# Editing a minibinder against phosphoribosylpyrophosphate synthetase

The target is phosphoribosylpyrophosphate synthetase from Pontibacter, possibly a single domain of it.

Target sequence: MTHFQNLTEAVSTMRARGFVNTFTIQHQRVYCSEQSCELSPNQLTLLERHTVPSSTSQSGQQEVYGFRTDNNLLGIMTDIYAEYDADEFHSVFRQCRQTE

Starting binder sequence: MSFERAVDAAFDQFLLYIDLDAEQAARFLVNMIAHFAKRLGEDFDYDIVISQFKERYSELLENFDEDYLEQFADAVEKLIEEKERQQ

This is the structural model for those sequences.
């Protein structure tokens, strides 16, 4: 029942479940905005993946990721960076851990 | 893809920063837009950023108070002035 109709609904719902941090990508690295810290991508474990409609995305949709870090921060990242630097995004994302 | 659409996309991501102070949020938003402009091969256009902020103001007030948004706008202007001075 976790079908979200847009980015706003996904973010609000995931924030309410504890994903209160925001992860961004710069220069092949991950940054946590709220903690003002840099993380290696291999410290992130993907817990949730959701696809939402997006009128501003070139594909008409975005993916929203819920990650947990090795030091137990829960946070959100989107795939918006792939639209502008796909090589960087995929290089970082594939270093992240997946749940089995 | 245009700079205006890239700015619109960046403002959609703005809700990810709802728990940051206004200066931090401004820094991340401006940096994201500048990154997108560079990838598009376009110049950063401050007037478009401000125009889109004004267009979305009612929507932003659903999650941010007026004082926060005033601080955000001031921080954006300050960041643009700093970048111009450094050039």
């Amino acid at each position: 029942m976790t079908h979200f109709q847009n980015l706003t609904e996904a973010v609000s719902t995931m924030r309410a479940r504890g994903f209160v941090n925001t992860f961004t990508i710069q220069h092949q690295r991950v940054y946590c905005s709220e903690q003002s810290c840099e993380l290696s991508p291999n410290q992130l474990t993907l817990l949730e993946r959701h696809t939402v409609p997006s009128s501003t995305s070139q594909s008409g949709q975005q993916e929203v990721y819920g990650f947990r870090t090795d030091n137990n921060l829960l946070g959100i990242m989107t795939d918006i960076y792939a639209e502008y630097d796909a090589d960087e995004f995929h290089s970082v994302f594939r270093q992240c851990r997946q749940t089995e | 893809m245009s700079f205006e659409r890239a700015v619109d996309a960046a403002f959609d991501q703005f809700l990810l920063y709802i728990d940051l102070d206004a200066e931090q949020a401004a820094r991340f938003l401006v940096n994201m837009i500048a990154h997108f402009a560079k990838r598009l091969g376009e110049d950063f256009d401050y007037d478009i950023v401000i125009s889109q902020f004004k267009e979305r103001y009612s929507e932003l007030l659903e999650n941010f108070d007026e004082d926060y948004l005033e601080q955000f706008a001031d921080a954006v202007e300050k960041l643009i002035e700093e970048k111009e001075r450094q050039q």

All structures and binding outcomes here are computed predictions, and none comes from an experiment.

## 1. R5->E and Y17->F

In the binder's first helix, R5 hydrogen-bonds to the backbone of target S57, and Y17 rests against target T22 and S33. Editing both is predicted to weaken binding, so the starting design remains the parent sequence. The candidate has no reliable pose, and the effects of the charge reversal and the lost hydroxyl cannot be separated.

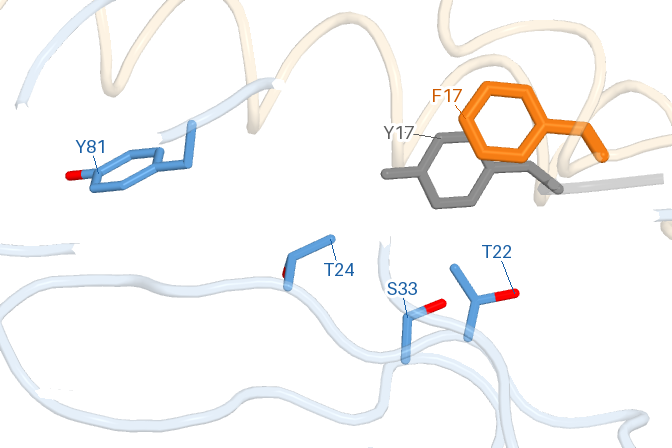
Y17->F beside target T22, T24, S33 and Y81, with the old side chain gray, the new one orange and target residues blue. Each close-up shows one of several predicted models, with close polar atoms joined by dashes; some don't hold up in repeat predictions, and the text doesn't count them.

## 2. F36->V

F36, in the binder's second helix, lies against target I80 and Y84. Valine is expected to hurt. The binder cannot be placed with confidence, perhaps because a short side chain fails to cover this hydrophobic patch.

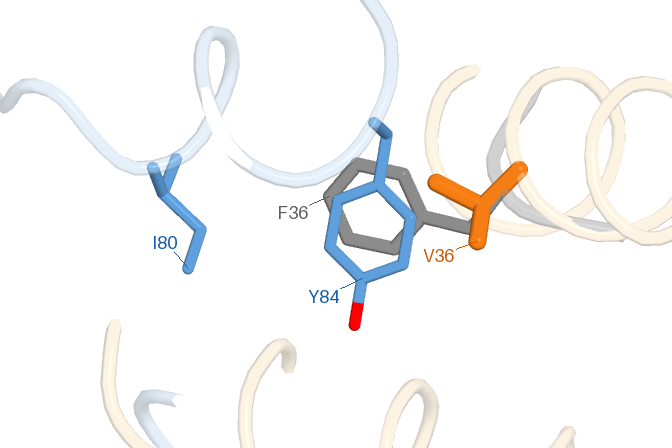
F36->V laid onto the parent's pose, with target I80 and Y84.

## 3. D8->Q

Binder D8 touches target T56 from the first helix. With glutamine here, the candidate is predicted to bind more weakly. No dependable pose emerges to show whether the lost charge or the added length matters.

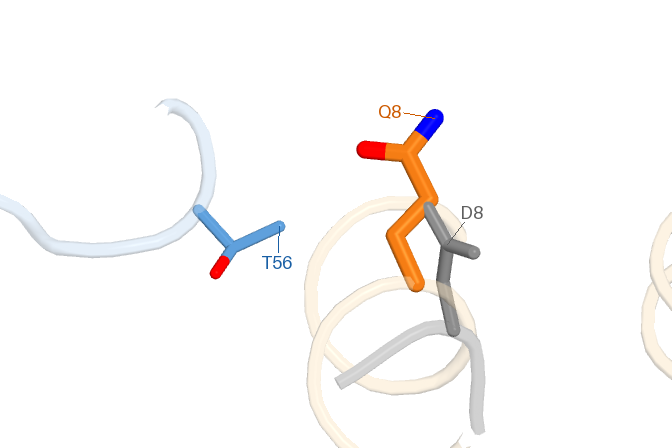
D8->Q next to target T56.

## 4. A9->P and F28->D

A9 in the first helix contacts target I80, and F28 in the second meets target S33. The pair is predicted to be harmless but brings no gain, and is not kept. P9 reaches target I80 and Y84, while D28 hydrogen-bonds to S33. Binder M1 loses its contacts, and R5 trades its bond with target S57 for a backbone hydrogen bond with Y84. Gains and losses may cancel.

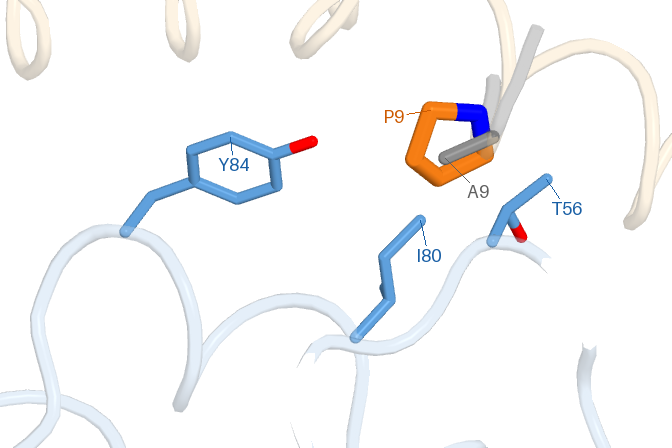
A9->P among target T56, I80 and Y84.

## 5. R5->Y and Q13->R

Binder R5 bonds to the backbone of target S57, while Q13, further along the helix, hydrogen-bonds to target T78 and touches I80. Together the edits are predicted to be harmful. The binder's placement becomes uncertain. Arginine may be too long for the Q13 site, but either edit could be responsible.

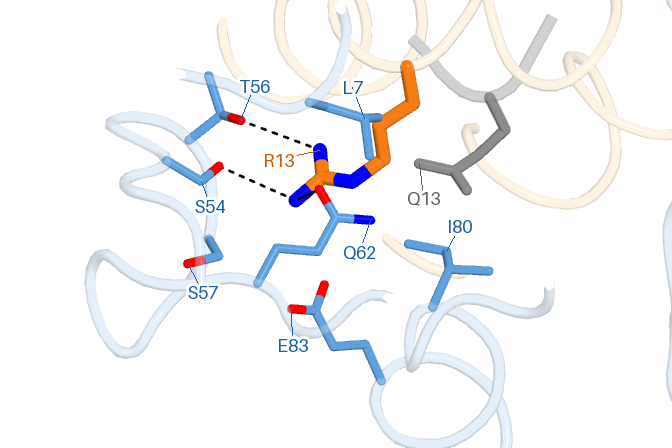
Q13->R with nearby target residues, including T56, Q62 and I80.

## 6. L20->I

L20 sits in the loop after the binder's first helix, against target E34. Weaker binding is predicted with isoleucine. Side-chain shape may matter, since size and hydrophobicity hardly change, but there is no trustworthy pose to check.

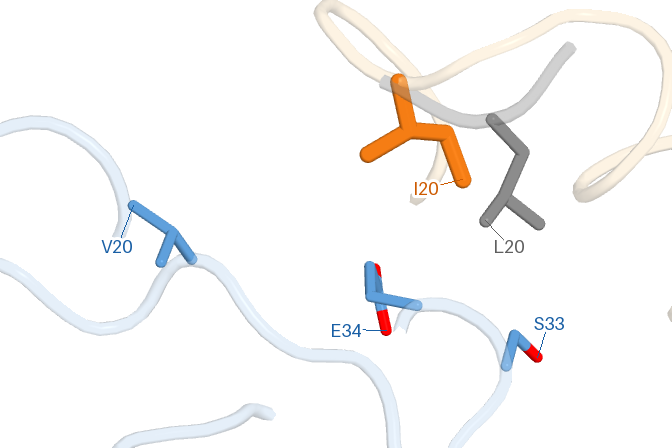
L20->I near target V20, S33 and E34.

## 7. L15->V and F28->Q

Binder L15, late in the first helix, touches target T8, and F28 leans on target S33. This candidate is predicted to bind more tightly and becomes the parent sequence. V15 nestles against target L7, T8 and V11, and Q28 adds a hydrogen bond to S33. Binder Q13 gains a bond to target Q62, while R5 loses its bond to S57. Compact valine may fit the target helix better, and an amide suits a serine hydroxyl, but neither edit is isolated.

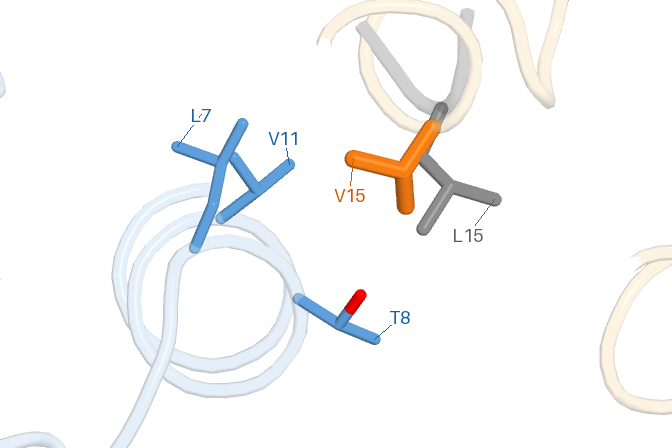
L15->V facing target L7, T8 and V11.

## 8. Y17->F

In the new parent sequence, Y17 only grazes target T22, T24 and S33. Removing its hydroxyl is predicted to be helpful, and the edit carries forward. F17 settles against target T22 and T24, and binder L20 picks up target S33. The less polar ring probably suits the threonine methyl groups. This casts suspicion on R5->E in candidate 1, though the parent differs.

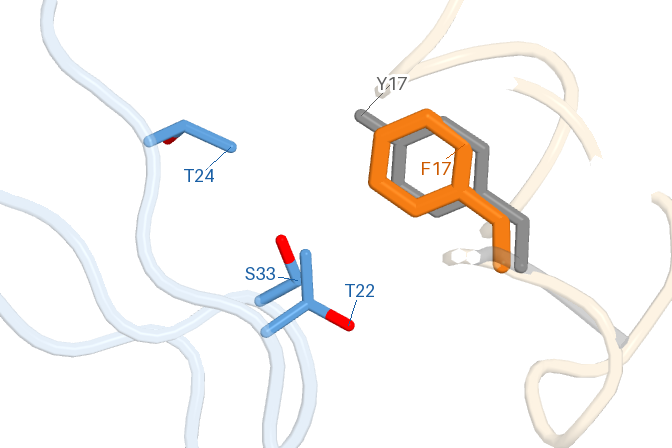
Y17->F with target T22, T24 and S33.

## 9. A9->L

Binder A9 now lightly brushes target T56, I80 and Y84. The edit to leucine is expected to hurt. L9 contacts target T56, I80 and E83, but binder D8, F17 and L20 lose touch with target T56, T22 and S33, respectively. The extra bulk may shift the whole helix.

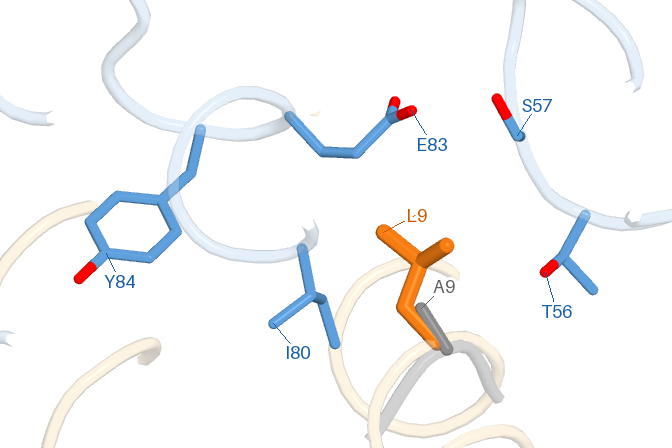
A9->L among target T56, S57, I80, E83 and Y84.

## 10. A6->P and M32->L

A6 in the first helix rests on target Y84, and M32 in the second on target Y81. The candidate is predicted to bind more weakly than the parent sequence. L32 still meets Y81, whereas P6 scarcely reaches Y84. Proline may distort the helix, although a cost from leucine cannot be excluded.

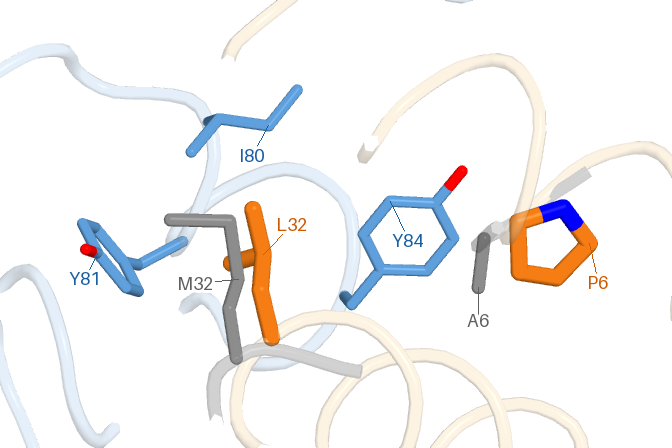
M32->L and A6->P with target I80, Y81 and Y84.

## 11. D8->K and D19->T

Binder D8 contacts target T56, and loop residue D19 just skims target R15. Replacing both aspartates is predicted to be harmful. T19 gains a hydrogen bond to target E34, but K8 keeps little contact with T56, and binder F17 leaves target T22. The new bond apparently does not offset those losses or the shift in charge.

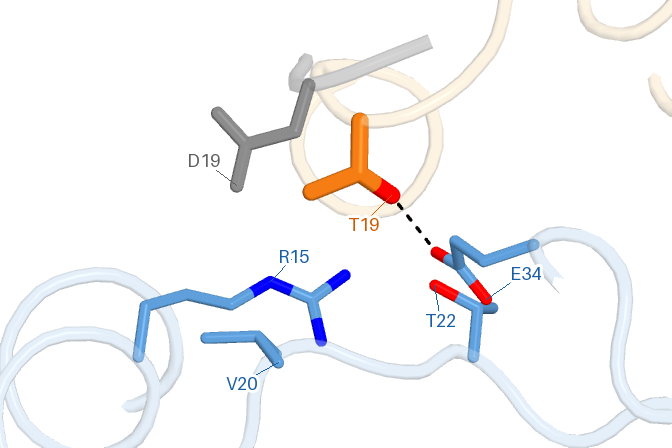
D19->T near target R15, V20, T22 and E34.

## 12. H35->F and F36->I

On the second helix, H35 touches target Q26 and hydrogen-bonds to E88, while binder F36 spans target I80, Y81 and Y84. The prediction is for weaker binding. F35 lies against target Y81 and D85 without the hydrogen bond, I36 retains only Y84, and binder F17 loses target T22. Both the lost polar partner and the reduced aromatic coverage may contribute.

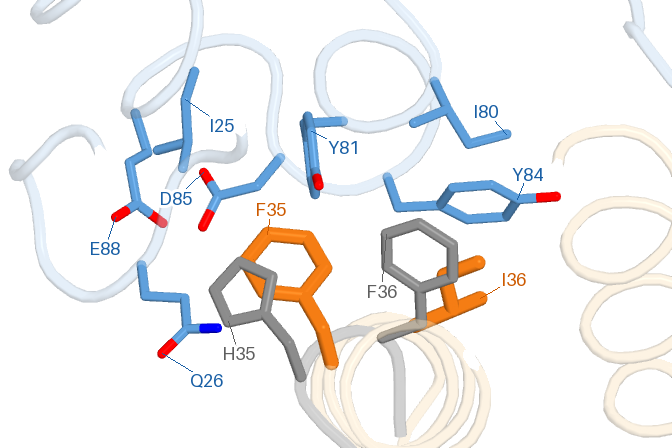
H35->F and F36->I with target residues including Q26, Y81, Y84 and E88.

## 13. Q13->N

Binder Q13 hydrogen-bonds to target Q62 and T78 and lies against I80. Shortened by one methylene, it gives a candidate predicted to bind far more weakly. N13 keeps those contacts and adds target L7. Binder L16 trades target V11 for T78, and F17 loses target T22. The shorter amide may pull the helix out of position, but the contacts do not explain so large a drop.

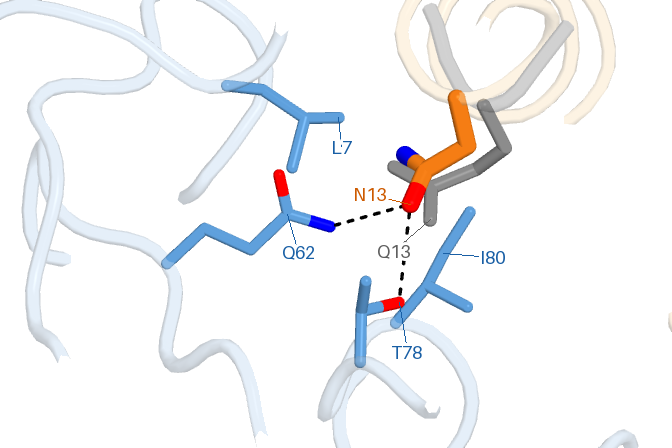
Q13->N amid target L7, Q62, T78 and I80.

## 14. L20->A and F36->Y

Loop residue L20 covers target S33 and E34, and binder F36 sits on target I80, Y81 and Y84. These edits are expected to hurt severely. No convincing bound arrangement is found. Alanine may give up the loop's packing, or the tyrosine hydroxyl may fit the hydrophobic patch poorly.

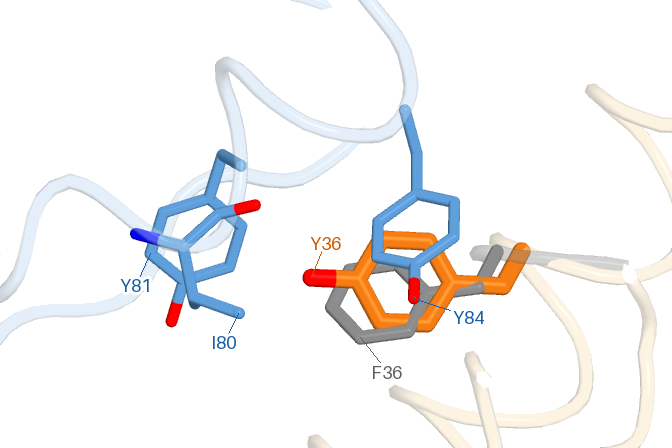
F36->Y laid onto the parent's pose, with target I80, Y81 and Y84.

## 15. D12->E and R39->K

D12 in the first helix touches and hydrogen-bonds to target T56. R39 in the second lies along target Y84 and D85, forming a salt bridge with D85. Tighter binding is predicted, and both edits enter the parent sequence. E12 hydrogen-bonds to target S54, T56 and Q62, K39 bridges to both D85 and E88, and binder A9 closes onto T56. Glutamate's longer reach and lysine's position between two acids are both plausible causes.

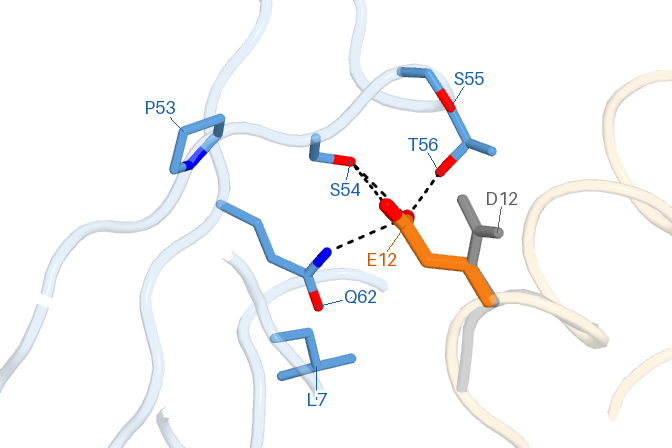
D12->E with target residues including S54, T56 and Q62.

## 16. D19->S and Q28->F

Binder D19 makes only faint contact with target R15, while Q28 touches and hydrogen-bonds to target S33. The pair is predicted to be harmful and is dropped. S19 merely grazes target R15, V20 and E34, and F28 meets S33 without a hydrogen bond. This fits a preference for a polar residue at 28, though losing the charge at 19 may also count.

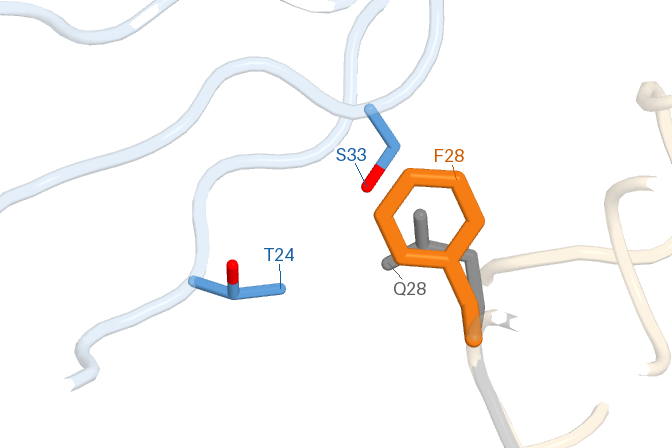
Q28->F beside target T24 and S33.

## The resulting design and what the target wants

Candidate 15 is the best overall, carrying D12->E, L15->V, Y17->F, F28->Q and R39->K. It is predicted to bind far more tightly than the starting design, with moderate confidence in the modelled interface.

Final binder sequence: MSFERAVDAAFEQFVLFIDLDAEQAARQLVNMIAHFAKKLGEDFDYDIVISQFKERYSELLENFDEDYLEQFADAVEKLIEEKERQQ

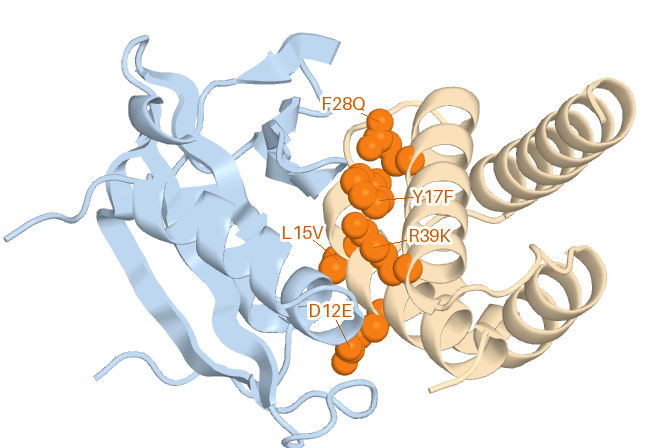
The final complex, with the target pale blue, the binder pale orange and side chains that differ from the start as orange spheres.

On the binder's first helix, the predictions favor polar side chains with enough reach: glutamate at 12 for target S54, T56 and Q62, and glutamine at 13 for Q62 and T78. Hydrophobic V15, L16 and F17 follow, covering target L7, V11, T22 and T24, and the loop does best with leucine at 20.

On the second helix, they favor phenylalanine at 36 against target I80, Y81 and Y84. Around it, the preferred design has hydrogen-bonding residues at 28 and 35 for target S33 and E88, and lysine at 39 for D85 and E88. Of the retained edits, only Y17->F is tested alone.

The predictions argue against shortening binder Q13, enlarging A9, shrinking F36, or replacing D8 or L20. They also discourage edits that gain a local contact while loosening the packing elsewhere, particularly that of binder F17 on target T22.